# Minibinder variants against a Bacteroidota GCN5-related N-acetyltransferase

A tryptophan on a loop, with arginines nearby, marks the binding site on this GCN5-related N-acetyltransferase from Bacteroidota. The site also takes in a largely charged helix and several strands and loops. The starting binder had 83 residues, forming three helices, a long loop after helix 1 and a serine-rich C-terminal tail.

Target sequence: MKVKTLENERAKLLALENYHYSDLLPLSKEVDLNAYGGSDISTGPKLKAYIKDAIERRELGTALPFIIFDKKLCKFAGSTRYGNIDDVNKIVHIGWTWLGEDFRGSGLNLHVKFLMLRYAFEKLRYERVEFRIDERNIRSRKAVEKLGAILEGIMRKDIITKNGRRRNSCCYSILKEEWEEIKNTRFIDILDNKEE

Starting binder sequence: VISYEELLRKVKEAFAEALREARAQGKALPAAGRGRRLPPSSIAAYMAAIRKALREYGATPEQAREIEEIARRVLTTPSSSSS

Here is the predicted structure of the unmutated complex.
């Protein structure tokens, strides 16, 4: 299945490809960019391996990775992904999201999440979207809570981060039947803009 | 004359076939994307389907080794998100 470009007035999510390496490399080298995640993308060879792995998972049907373009700043801003795709039970994770410093706190991530949630629930007809967030990542936890995601539990010693720390992961979810209210309340400020 | 890319597509089909077979038998087989949360028996089921596909489509020993390594990585590595 071909990965569809997702776009609105602020953000464009393109299928991640190997040739996006040079666009992402300056961002991936930023200090502590992916400190809470399990993947180390801090060097050129590590970023190449990260992109290759993401594309291999796409080819096997388990992930849909994107590069993020900020249309306001006309720059590539980072990456995000649908992962852990379970098309049998209609469950997907949204994550693997990292944004360069200049793009965090800018409103961009709200558009990215909107595009991905809308596509997951309305086009792909998923029943459940999951987020896995390091317990210590207070900023990201607050961000998904503001979207109406519900904390379901904490997975103790879930993964080892790139720095060797054994992290506890918070499991958050949004359900299909919650999406219309979330769209019309938590995303109201961007709903009135024209699509693609 | 099967290419590496075509073999990967056949592996994806083998994943889907394993899922269809499990459903037909009323068995729960978690999706391959669940990563490290797959039970050993589920990993074995996926790998059996993959090996069957590789034999059927005439993968060389080198192709088979590389594709099995990728599939095991997908089936066993943690699939974690960061935000």

All structures and all effects on binding were computed, and none was measured. Each mutant was made from the baseline, the best design up to that point, and compared with it. Mutations always refer to the binder.

## The helices and their flanking loops

The first mutant was L8→E + I70→N. In helix 1, L8 had grazed target E59 and L60, while I70 in helix 3 had rested against target E56. Predicted binding was far weaker, and no reliable bound structure emerged. Polar side chains, one of them acidic, may suit this patch of leucine and glutamates poorly, although the two mutations were not separated.

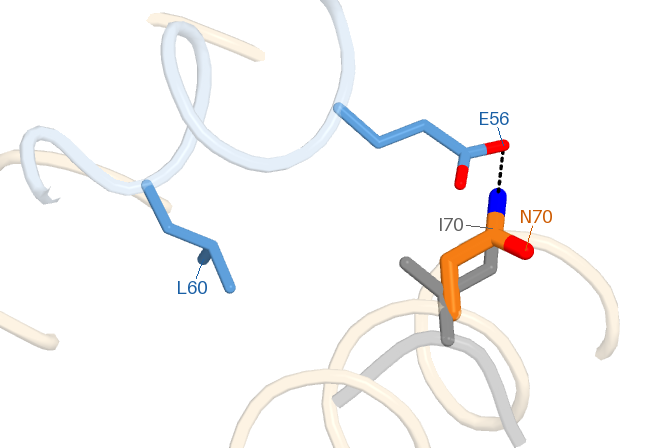
I70→N beside target E56 and L60, with the old side chain in gray, the new one in orange and target residues in blue. Throughout, dashed lines are the polar contacts of just the one model drawn; the text goes by what most predictions agree on, which may be fewer bonds.

A31→G + I70→M + S79→R altered a long-loop contact with target D86, the helix 3 contact with target E56 and a hydrogen bond from the tail to target N84. Predicted binding hardly changed. The binder shifted, with G31 brushing target N84, M70 lying against target E56 and E59, and R79 keeping the hydrogen bond. Methionine may be an adequate nonpolar substitute at position 70.

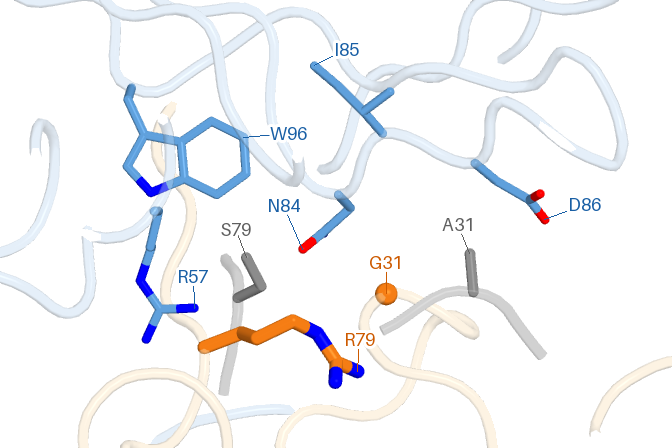
S79→R and A31→G with target R57, N84, I85, D86 and W96.

In A31→G + R36→G + I50→A, the alanine against target D86 was replaced along with R36, which had a salt bridge and a hydrogen bond to target D158, and I50 of helix 2, which had no lasting target contact. The mutant was predicted to bind about as well as the baseline. G31 only skimmed target D86, G36 and A50 held no contacts, and binder S80 lost its backbone hydrogen bond to target W96. The link to target D158 therefore seemed dispensable.

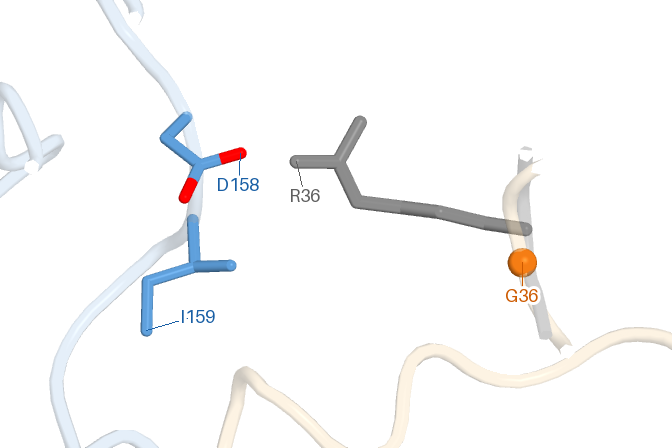
R36→G near target D158 and I159.

A16→R lengthened a helix 1 side chain that had not engaged the target. It left predicted binding essentially level. The arginine found no steady partner either, which probably explains the result, though binder S79 moved its hydrogen bond from target N84 to R57.

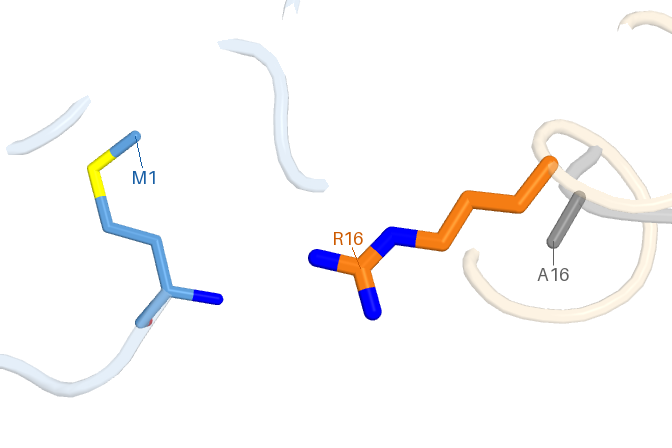
A16→R shown with target M1.

## Helix 3 and accompanying positions

R23→Q + R73→E replaced a helix 1 arginine lying against target V88 and a helix 3 arginine that formed salt bridges with target D53 and E56, close to target R57. Much weaker binding was predicted, and the binder could not be placed with confidence. A glutamate facing those acidic residues would plausibly turn attraction into repulsion, but Q23 may have contributed.

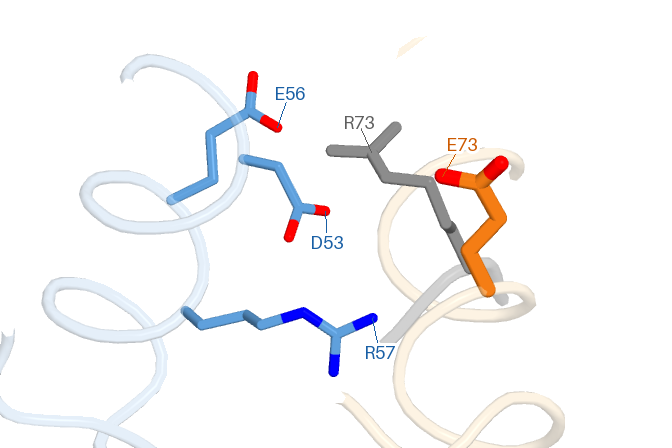
R73→E with target D53, E56 and R57.

R73→Q + S81→F changed the same salt-bridging arginine together with a tail serine that sat against target W96 and hydrogen-bonded to target R132 and R167. Predicted binding weakened sharply, leaving no trustworthy pose to inspect. Glutamine cannot form salt bridges, and a phenyl ring may be too large for the serine's place; either could account for the loss.

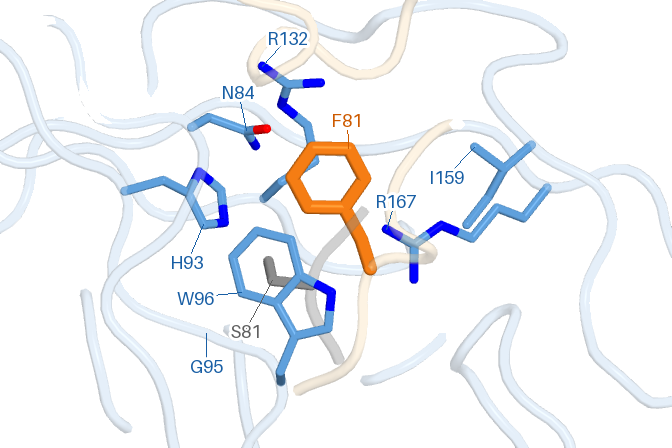
S81→F among target H93, G95, W96, R132, I159 and R167.

R34→M + I70→L + R73→V involved a loop arginine in slight contact with target D86, the isoleucine against target E56 and the arginine paired with target D53 and E56. This mutant had weaker predicted binding, and its placement was uncertain. Every mutant lacking R73 had fared poorly, suggesting that its positive charge mattered, although each carried other mutations too.

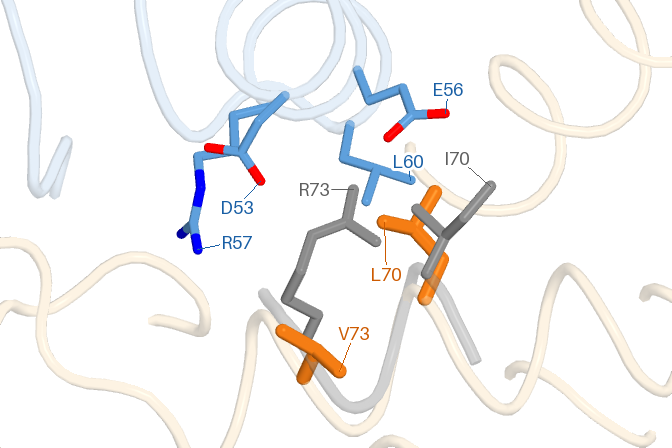
I70→L and R73→V beside target D53, E56, R57 and L60.

## The tail and helix 1

S80→Y enlarged a tail residue that touched target I159 and hydrogen-bonded through its backbone to target W96. Predicted binding was neither stronger nor weaker to any clear degree. The tyrosine spread over target G37, G38, S39 and I159 and hydrogen-bonded to G38 and S39, but the bond to W96 was gone. Gains and losses may have cancelled, and the starting design remained the baseline.

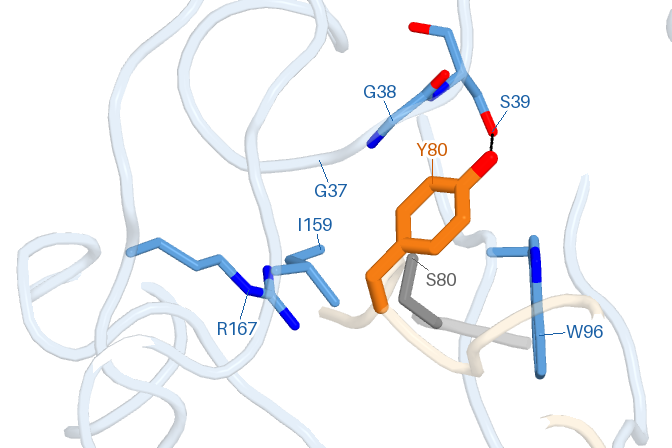
S80→Y with target G37, G38, S39, W96 and I159.

R9→E + K12→R + S79→D combined changes in helix 1 and the tail. R9 had no stable target contact, K12 lay against target L60 and G61, and S79 hydrogen-bonded to target N84. Predicted binding became far stronger, and the mutant became the baseline. D79 formed salt bridges with target R57 and R81 and a hydrogen bond to W96, despite the nearby acidic D53. R12 kept the lysine's contacts and added a hydrogen bond to the backbone of target E59, while E9 had no steady partner. Binder G35 also gained a backbone bond to target N84, as did binder S83 to target D134 and R167. A carboxylate anchoring the tail between target arginines is a likely explanation, though it was not introduced alone.

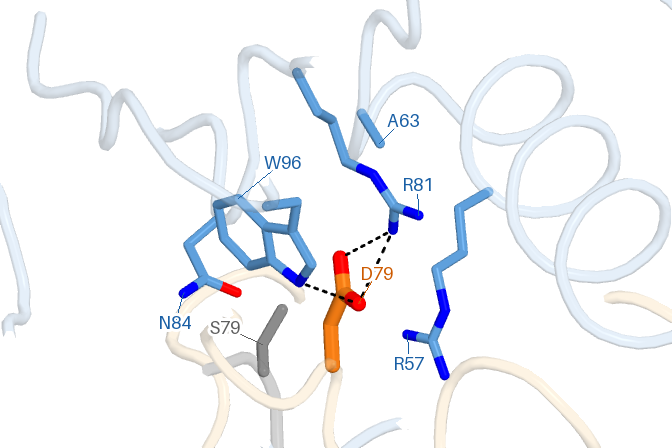
S79→D among target R57, A63, R81, N84 and W96.

On this background, R23→I + S80→Y replaced an arginine now hydrogen-bonded to target N89 and the serine touching target W96 and I159. Stronger binding was predicted, so both mutations were carried forward. I23 made only glancing contact with target V88 and N89, and this time Y80 kept the backbone bond to target W96 while resting on I159. Binder G33 gained a backbone bond to target N84, and binder S81 settled against target W96. Since tyrosine alone had been neutral earlier, the gain could reflect I23 or the tail's altered setting.

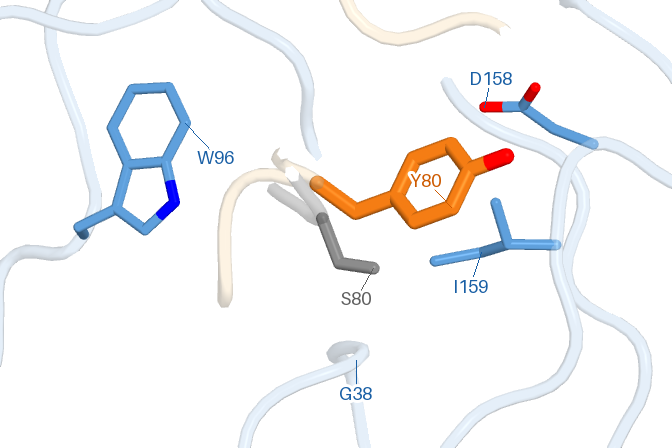
S80→Y with target G38, W96, D158 and I159.

F15→L shrank a helix 1 side chain that had pressed against target L60. Predicted binding strengthened, and L15 joined the baseline. The leucine scarcely reached target L60, and binder G33 lost its bond to target N84, so the contacts did not explain the improvement.

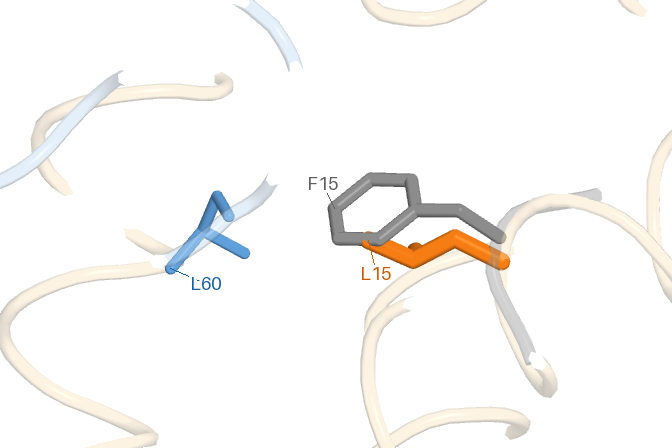
F15→L beside target L60.

## Helix 1, the long loop and the tail

E9→D + R34→K preserved the charge at both positions. In the baseline, E9 now formed a salt bridge with target K2, and R34 leaned on target D86 while pairing with target E130. There was little difference in predicted binding, and the baseline was retained. D9 kept its bridge, whereas K34 merely brushed target N84 and binder G35 lost its bond to that residue. These long-loop contacts apparently contributed little.

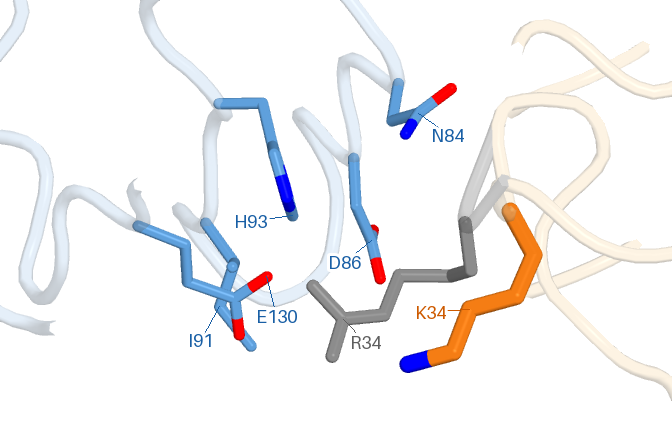
R34→K with target N84, D86, I91, H93 and E130.

R12→F + S81→L exchanged the arginine lying along target E59, L60 and G61 and the serine held by target W96, R132 and R167. The result was far weaker predicted binding. F12 contacted target G61 and D87 but made no hydrogen bond to E59. L81 sat only loosely near target G37, G38, W96 and I159, without the bonds to R132 and R167. As with the earlier phenylalanine, bulk at position 81 may have displaced the tail, although neither replacement was tested singly.

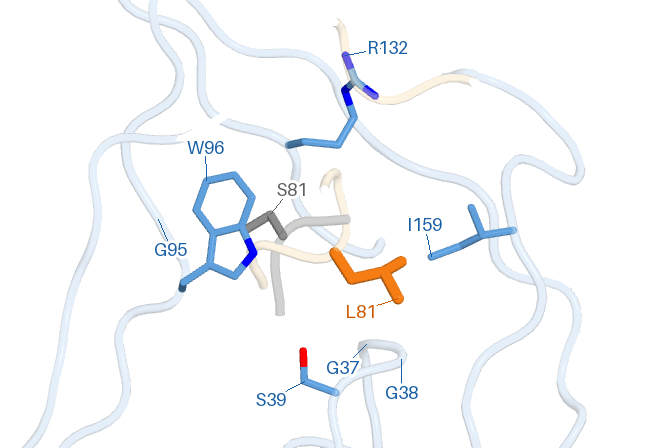
S81→L among target G37, G38, W96, R132 and I159.

G35→Y + D79→M changed the glycine whose backbone bonded to target N84 and the aspartate paired with target R57 and R81. Binding was predicted to be much weaker. Y35 had no persistent contact, and M79 lay against target R57, G83, N84 and W96 without salt bridges or hydrogen bonds. Nonpolar contact probably could not replace charge pairing, and losing the flexible glycine may have added to the cost.

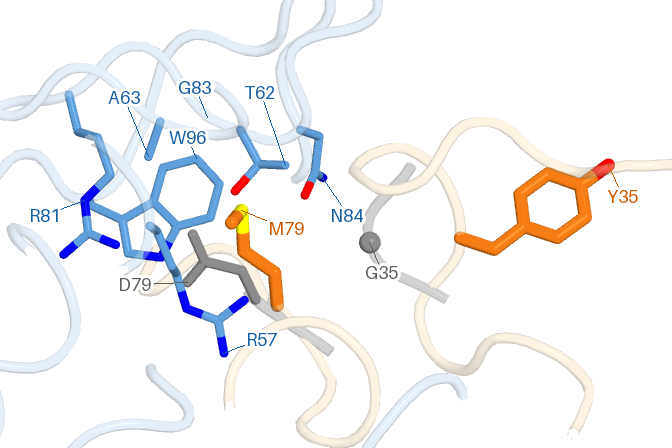
D79→M and G35→Y with target R57, R81, G83, N84 and W96.

## Helix 3 and the loops

A31→N + V74→Y + D79→Q altered the alanine against target D86, a helix 3 valine against target E56, R57 and L60, and the salt-bridging aspartate. Predicted binding fell to a far weaker level. N31 hydrogen-bonded to the backbone of target I85, and Y74 lay on target L60 and T62, having lost E56 and R57. Q79 hydrogen-bonded to target R81 and N84 but formed no salt bridges. Together with the other variants at position 79, this suggested that hydrogen bonding could not substitute for negative charge, though the bulky Y74 was another possible cause.

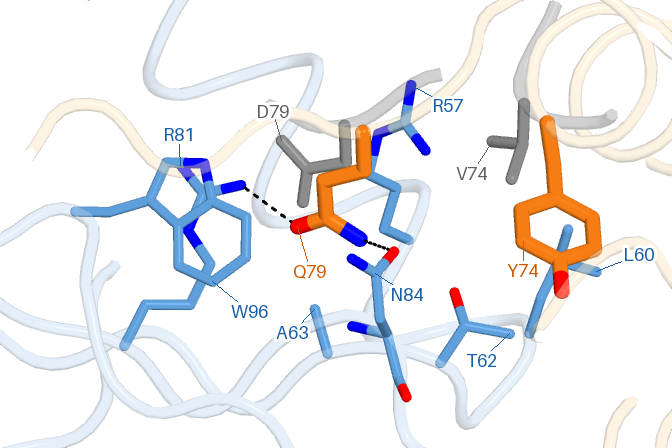
D79→Q and V74→Y with target R57, L60, T62, R81, N84 and W96.

R36→L + I70→Y replaced a loop arginine now only just reaching target M155 and D158, and the isoleucine seated on target E56 and L60. The pair greatly weakened predicted binding. L36 made no steady contact, while Y70 touched target E56, E59 and L60. The contacts offered no clear cause. Because removing R36 had been tolerated in an earlier background, a poor fit of the ring at position 70 seemed the likelier one.

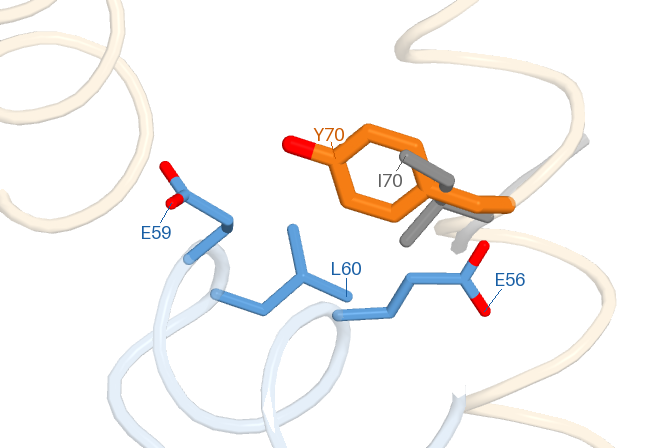
I70→Y beside target E56, E59 and L60.

## The whole interface

The best design overall was the baseline established by F15→L, carrying R9→E + K12→R + F15→L + R23→I + S79→D + S80→Y. Its predicted binding was far stronger than that of the start, and its interface was modelled with confidence.

Final binder sequence: VISYEELLEKVREALAEALREAIAQGKALPAAGRGRRLPPSSIAAYMAAIRKALREYGATPEQAREIEEIARRVLTTPDYSSS

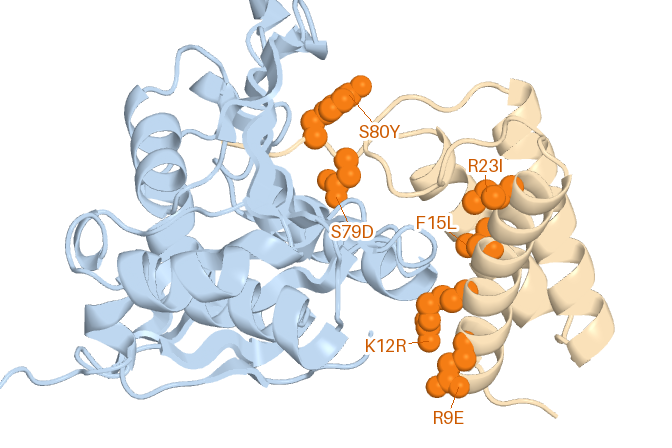
The final complex, with the target in pale blue, the binder in pale orange and side chains that differ from the start as orange spheres.

The predictions favored a tail running across target W96, with aspartate at binder position 79 to meet target R57 and R81, and a small serine at 81 beside target R132 and R167. Position 80 accepted serine or tyrosine. Against the target helix, they favored nonaromatic, nonpolar side chains at binder positions 70 and 74, arginine at 73 to pair with target E56, and arginine at 12 to reach the backbone of target E59. Leucine was preferred to phenylalanine at 15, the only gain traced to a single mutation. Long-loop positions 31, 34 and 36 appeared more forgiving.

The changes to avoid, all inferred from combined mutations, were loss of charge at 73 or 79, large nonpolar residues at 81, aromatic rings at 12, 70 or 74, and polar replacements at 8 and 70.